What does the binder cover on its target? It covers a patch built mostly from loops, with small hydrophobic side chains, several prolines, exposed backbone and a few charged groups at the edges. The target is a cupin domain-containing protein from Actinomycetes, and the binder is a nanobody, a single antibody domain that makes contact mainly through its three CDR loops. Every structure and every outcome described here is computed, not measured in a laboratory.

The target chain reads: MSIPPRTPATAAPAEGTPPVTRTVVLDQPLAVPAVTHRVEVRRISIAAGQPAGLHTHNCPVFGSIESGSVVYQIDGGPESVLTAGDTFYEPEGVRIARFDAQDDGVTFLAYFLLGAGQTVELEFPDT

The starting nanobody reads: EVQLVESGGGVVQPGGSLRLSCVASRITFSISIMAWYRQTPGNQRDWLATIYYKGSAKYADSVKGRFTVSRDNAKNTVYLQMNSLRPEDTALYYCRDLINNYWGQGTLVTVSS

Here is the predicted structure of the unmutated complex.
Amino acid sequence: MSIPPRTPATAAPAEGTPPVTRTVVLDQPLAVPAVTHRVEVRRISIAAGQPAGLHTHNCPVFGSIESGSVVYQIDGGPESVLTAGDTFYEPEGVRIARFDAQDDGVTFLAYFLLGAGQTVELEFPDT
Amino acid sequence: EVQLVESGGGVVQPGGSLRLSCVASRITFSISIMAWYRQTPGNQRDWLATIYYKGSAKYADSVKGRFTVSRDNAKNTVYLQMNSLRPEDTALYYCRDLINNYWGQGTLVTVSS
């Protein structure tokens, strides 16, 4: 299905509300500049209480939390909680110690920026 | 607010060496990812090297083998050792905190006979 043309609104926008708003939610330089040949997007759901385990990605990963919450921790760093509307960045080769769904689970989109001929790979260095 | 202060720039003859320093404050340096860039007038800033918090590094092809990035986490400092300098290495050199997206003020390196 192609993206349909935008139908003009039949009613005026509410007072003080512009028809289009744009807000920067993340402006993140890559750790290493690289030519991106394709982007793979996955919707990932993690059940409540499931640990991700220590892992690394073979490519830069960006994400956006759609629902639920997750404990996020770069290995050696502080923990944080990401909730719906939060974005995140996992640099290539950086050890992610926690990406663990809390009691409500988590669903998020993950965007994998891939080079020529590259496929998505996760590594688990402590297993 | 993050502060990054570069130093160690100066004038050097071709083939010479310089070591730049970048002292960071008000960051969690132990998980930082730090990078060096350079800029010539009229051009965008060019990436040179990135050093990860555990000490591994990546380099642009143009400087690989001549430049070495290193870090001292006890001093919140990143270094750029520049060897075999050429006139085309003349530039304003910047460090950058990639996680928090902050730039230093830059330090000038001039390679001239």

Which residues meet at the start? Numbering runs sequentially along each chain. The target offers a loop from D27 to P33, a glycine turn at D75, G76 and G77, and a stretch around P91, E92, V94 and R95. Against these the binder places I31 and I33 from CDR1, T50, Y52, Y53, K54 and K58 from in and around CDR2, framework W47, and R96, L98 and N101 from CDR3. Each round below changes one or two binder residues in the best design so far, called the baseline.

What happens at the start of CDR2 with T50->V, which swaps a small polar residue for a hydrophobic one of similar size? The replacement is predicted to diminish binding, and the baseline stays. T50 hydrogen-bonds through its side chain to the backbone of the target's A31 and also rests against that residue. V50 keeps the packing but has no hydroxyl, so the hydrogen bond goes. W47 gains a bond to the same backbone and K58 a salt bridge with the target's E92, yet these apparently don't make up for the loss.

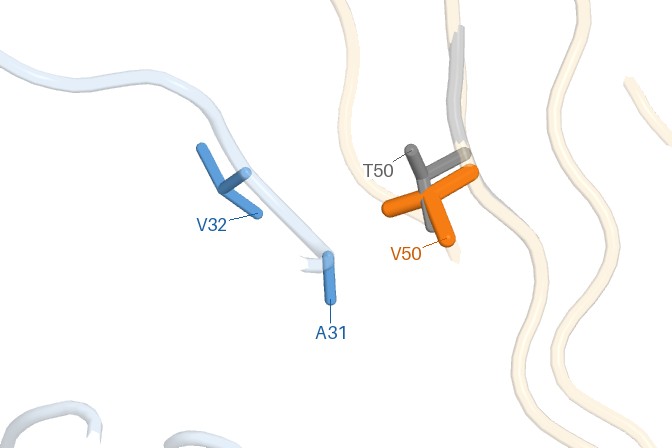
Close-up of T50->V near the target's A31 and V32, with the old side chain gray, the new one orange and the target's residues blue. These views use one predicted model apiece and draw its polar contacts as dashes; the description keeps to bonds found in a majority of the models.

Late in CDR3, can a hydrophobic residue stand in for a polar one, as in N101->I? This is predicted to be severely damaging, and the baseline is unchanged. N101 uses its side chain to hydrogen-bond the backbone of the target's D27, and it packs against P29. Isoleucine cannot form that hydrogen bond, which probably accounts for much of the harm. The model places the new residue without confidence, so its contacts can't be read.

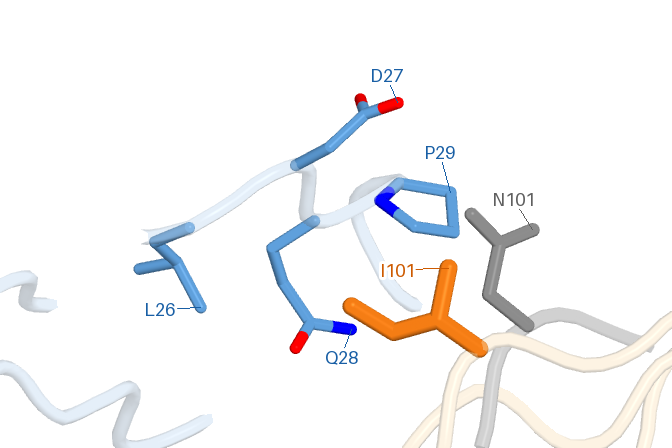
Close-up of N101->I beside the target's L26, D27, Q28 and P29.

How does CDR3 respond to R96->K + L98->Y, one positive charge traded for another and an aliphatic side chain for a larger aromatic one? The pair is strongly disfavored by the calculation and is not carried forward. In the baseline, R96 lies against the target's P29, while L98 packs on P29 and A31 and its backbone hydrogen-bonds Q28. Neither new side chain has a reliable predicted position. Tyrosine's bulk may be the problem, but this round can't separate the two replacements.

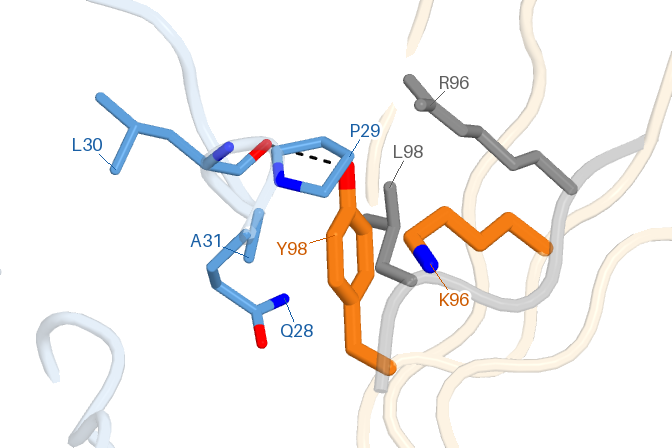
Close-up of R96->K + L98->Y near the target's Q28, P29, L30 and A31.

What if two side chains are cut down in different loops, with K54->G in CDR2 and N101->S in CDR3? Together they are predicted to destabilize the complex by a large margin, so the baseline remains. K54 packs on the target's R95, an unpromising partner since both are positively charged. N101 holds the D27 backbone and touches P29. Serine is polar but shorter than asparagine, and may not replace those contacts. The modelled interface is too uncertain to show this, and the share owed to K54->G is unknown.

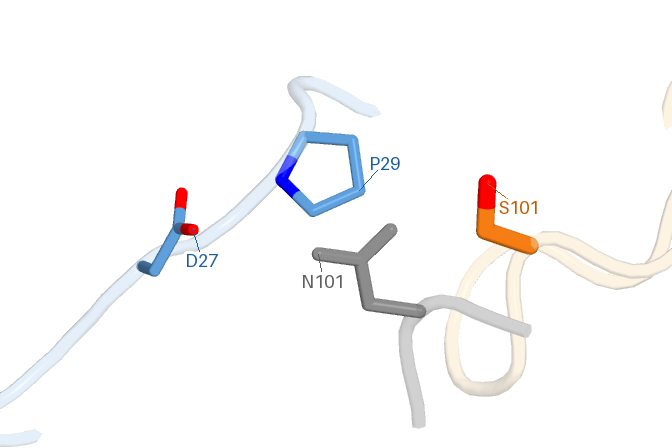
Close-up of N101->S, one of this round's two replacements, near the target's D27 and P29.

Does a large aromatic help at the edge of CDR1, as in S30->W? It is predicted to be damaging, though not drastically, and the baseline holds. S30 makes only marginal contact with the target's G76. W30 reaches D75, G76 and G77 but remains just as peripheral. A big hydrophobic surface that finds so little to pack against is a likely liability.

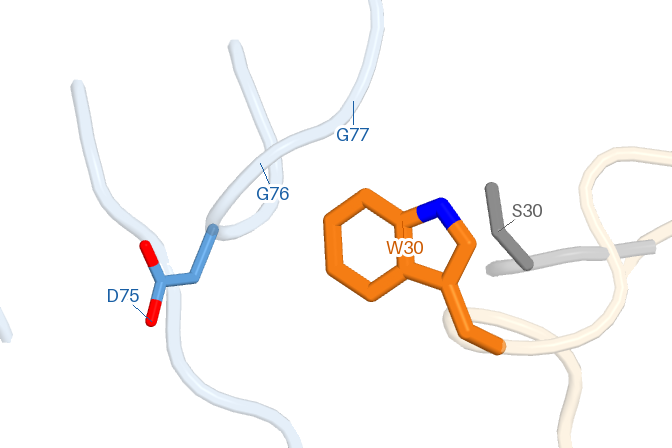
Close-up of S30->W beside the target's D75, G76 and G77.

In the middle of CDR2, can a flexible side chain replace an aromatic one, as in Y52->M? The calculation disfavors it, and the baseline is kept. Y52 packs on the target's A31 and V94. M52 has only glancing contact with A31 and E92, and V94 is left without its partner. The lost packing is the probable reason.

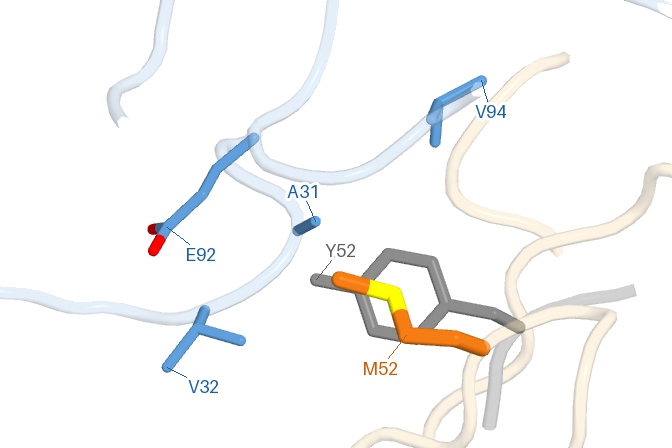
Close-up of Y52->M near the target's A31, V32, E92 and V94.

Back at position 50, what does a much larger residue do, as in T50->W? It is predicted to diminish binding heavily, and the design does not change. Tryptophan lacks threonine's hydroxyl and is far bulkier, so it probably can't fit where T50 sits close to the target's A31. The model has no dependable placement for it, which leaves the details open.

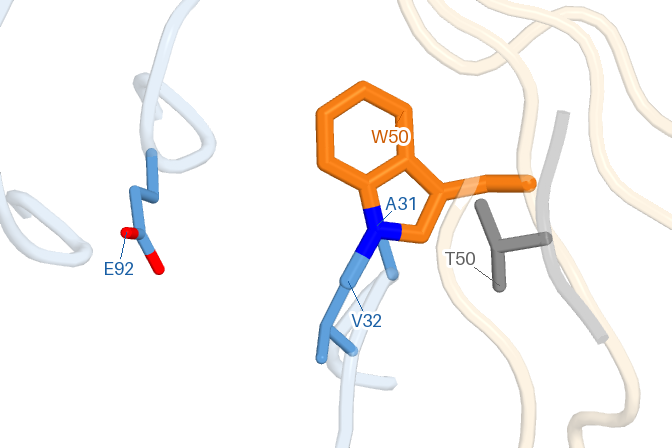
Close-up of T50->W near the target's A31, V32 and E92.

And R96->Q + I99->N, which removes a charge and a hydrophobic side chain from CDR3? The pair is predicted to be tolerated, with no real change either way, and the baseline stays in place. Q96 still packs on the target's P29, as R96 does. I99 only grazes Q28, and N99 has no steady contact, so little is given up there. Elsewhere contacts are both won and lost: I31 reaches P78 and Y52 reaches P91, while I33 leaves P91 and L98 leaves P29.

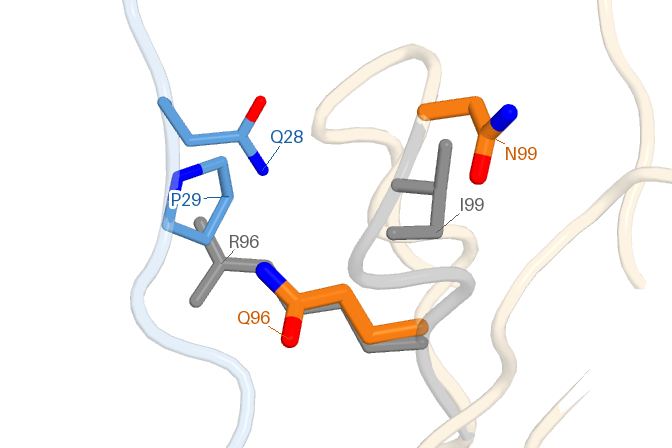
Close-up of R96->Q + I99->N near the target's Q28 and P29.

How much does the shape of an aliphatic side chain matter in CDR1, as in I33->L? Hardly at all: the prediction is essentially level, and the baseline is retained. I33 packs on the target's P91, and L33 keeps that contact while adding A31. Y53, however, loses its packing on V94. The two residues are equally hydrophobic in character and similar in size, which fits the flat result.

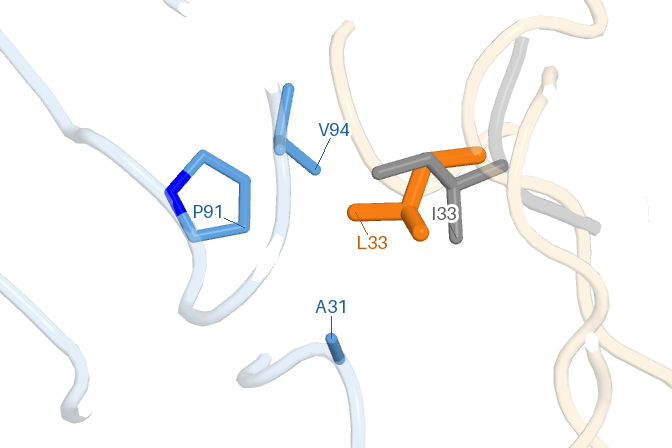
Close-up of I33->L near the target's A31, P91 and V94.

Does the same kind of aliphatic exchange behave alike in CDR3, as in I99->L? Here it is predicted to boost binding, and L99 enters the baseline. I99 has only a slight touch on the target's Q28, whereas L99 packs on Y89. A marginal side chain has become a hydrophobic contact, the likely source of the gain.

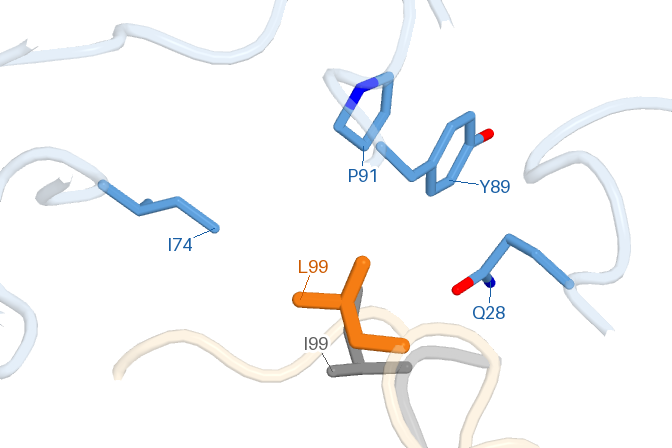
Close-up of I99->L near the target's Q28, I74, Y89 and P91.

With L99 in place, is there room for an aromatic ring next to it, as in L98->F? The replacement is predicted to be highly damaging, and the baseline is not updated. F98 does pack on the target's P29, L30 and A31, one residue more than L98. But L99 comes away from Y89, Y52 from A31, and N101 loses its hydrogen bond to the D27 backbone. The larger ring probably disturbs its neighbors more than its own packing repays.

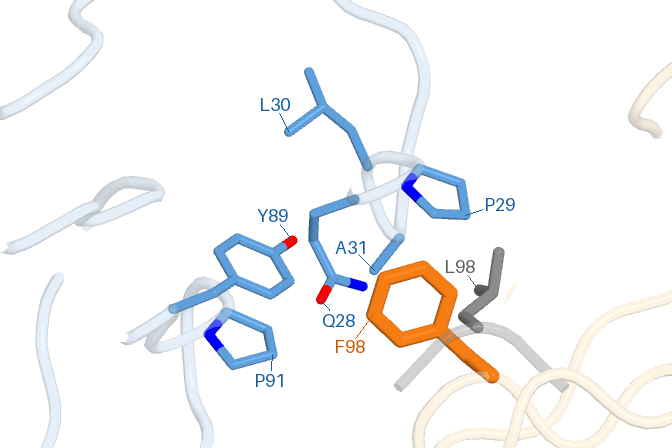
Close-up of L98->F near the target's Q28, P29, L30, A31, Y89 and P91.

What follows from Y52->F + L99->Y, where one ring loses its hydroxyl and an aliphatic residue becomes aromatic? The two together are predicted to destabilize the complex badly, and the baseline stands. F52 packs well, on the target's A31, P91 and V94. Y99 has no steady contact, so the packing on Y89 is gone, and I31 and I33 also lose partners. The contacts point toward L99->Y as the harmful half, though neither replacement was tried alone.

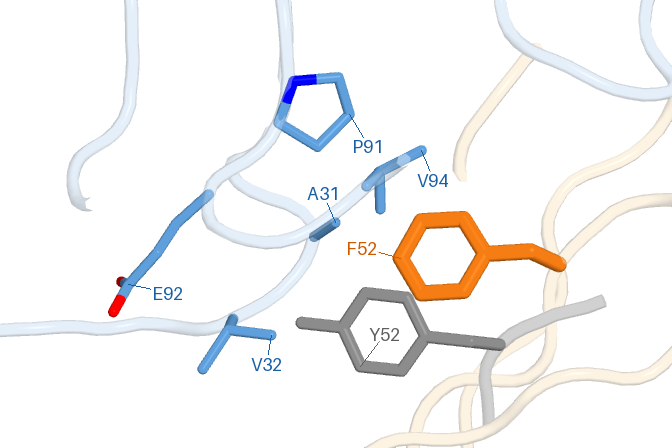
Close-up of Y52->F, one of this round's two replacements, near the target's A31, V32, P91, E92 and V94.

How does the interface take Y53->S + L98->I, a much smaller side chain in CDR2 and a differently branched one in CDR3? The combination is predicted to be greatly advantageous, and both replacements join the baseline. Y53 packs on the target's I74 and V94, and S53 has no steady contact. I98 keeps everything L98 had: packing on P29 and A31, and the backbone hydrogen bond to Q28. I33 also gains A31, and T50 gains V32. Better packing around the center may explain the result, but credit can't be divided between the two.

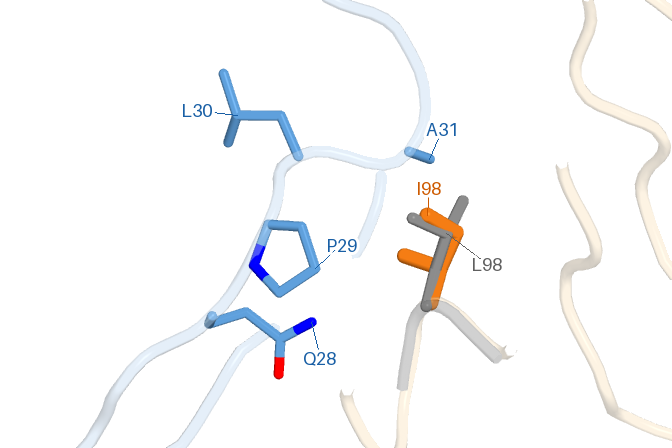
Close-up of L98->I, one of this round's two replacements, near the target's Q28, P29, L30 and A31.

Is the charge at the start of CDR3 needed, given R96->V? Apparently not: the calculation neither favors nor disfavors the change to any real degree, and the baseline keeps R96. The arginine's packing on the target's P29 disappears, and V96 has no steady contact. That contact seems to contribute little.

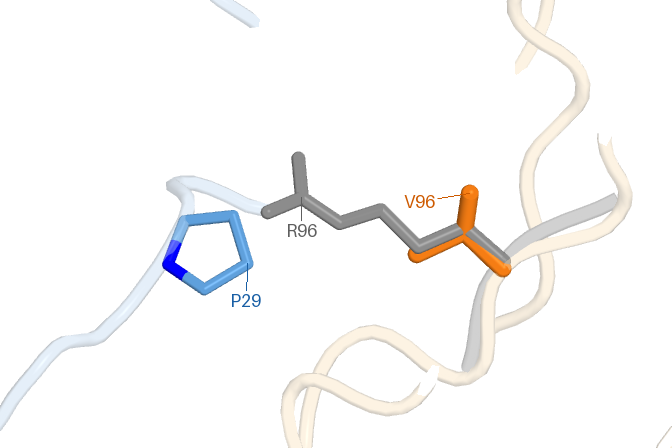
Close-up of R96->V near the target's P29.

Can two positions both turn aliphatic, as in Y52->L + N101->I? The pair is predicted to be severely damaging, and the baseline is unaltered. Y52 now packs on the target's A31, V32 and V94, but L52 only skims E92, G93 and V94. I101 still packs on P29, yet the hydrogen bond to the D27 backbone is lost. Both losses plausibly count, in proportions this round can't reveal.

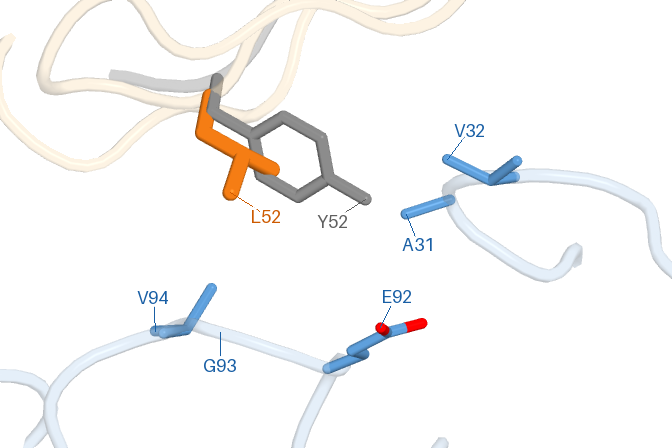
Close-up of Y52->L, one of this round's two replacements, near the target's A31, V32, E92, G93 and V94.

What of R96->I + I98->L, which restores the original leucine at 98 and places an aliphatic residue at 96? The calculation strongly disfavors the pair, and the baseline keeps R96 and I98. I96 has no steady contact. L98 holds the Q28 hydrogen bond and packs on the target's P29, L30 and A31, but I33 loses A31, while T50 and Y52 lose V32. Since R96->V is tolerated, the return to leucine is the likelier cause, though this isn't isolated.

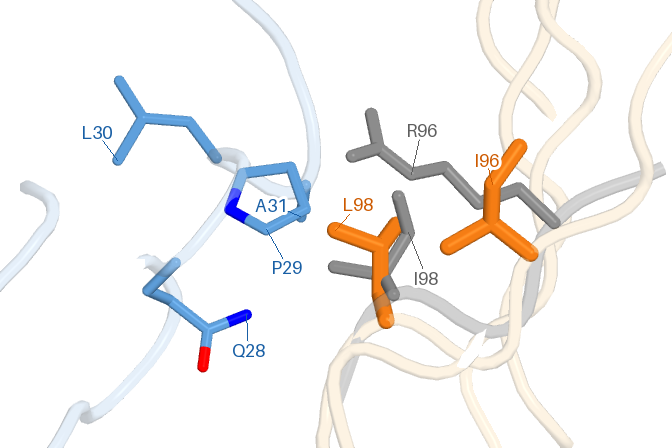
Close-up of R96->I + I98->L near the target's Q28, P29, L30 and A31.

Which design comes out on top overall? It is the one carrying I99->L, Y53->S and L98->I, predicted to be far better than the start, with a confidently modelled interface.

The best nanobody reads: EVQLVESGGGVVQPGGSLRLSCVASRITFSISIMAWYRQTPGNQRDWLATIYSKGSAKYADSVKGRFTVSRDNAKNTVYLQMNSLRPEDTALYYCRDILNNYWGQGTLVTVSS

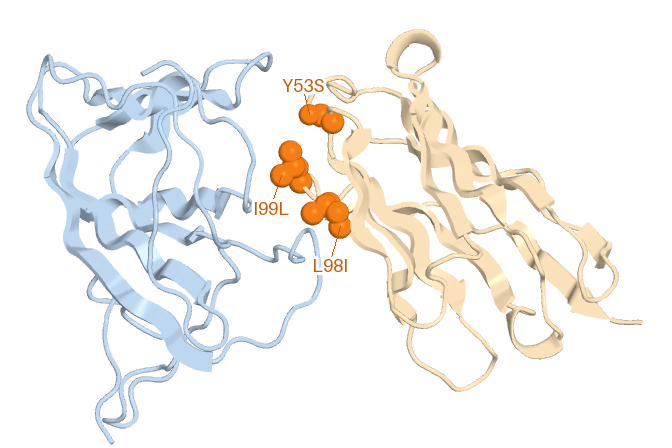
The whole final complex, with the target pale blue, the binder pale orange and the side chains that differ from the start shown as orange spheres.

What, then, does this target want from a binder? The predictions favor small or medium hydrophobic side chains against its proline-rich loop, backed by a few exact hydrogen bonds. Position 50 should stay threonine, which bonds the A31 backbone; both valine and tryptophan score as worse choices. Position 101 should stay asparagine for the D27 backbone, since every design without it is predicted to fare much worse, though only isoleucine was tried there alone.

Which positions want hydrophobic packing? Position 52 favors a tyrosine against A31, V32 and V94; methionine is predicted to be worse, leucine failed in company, and phenylalanine remains unresolved. Position 99 favors leucine, which reaches Y89. Position 98 seems to favor isoleucine, judged only in pairs, while phenylalanine there is predicted to be harmful. Position 33 accepts isoleucine or leucine.

Where is there freedom, and what is best avoided? Position 96 tolerates valine, and glutamine in a pair, so its charge looks dispensable. Serine at 53 belongs to the best design, but its own effect is unknown. The predictions advise against bulky aromatics at 30, 50 and 98, and against giving up the side-chain hydrogen bonds at 50 and 101 for extra hydrophobic surface.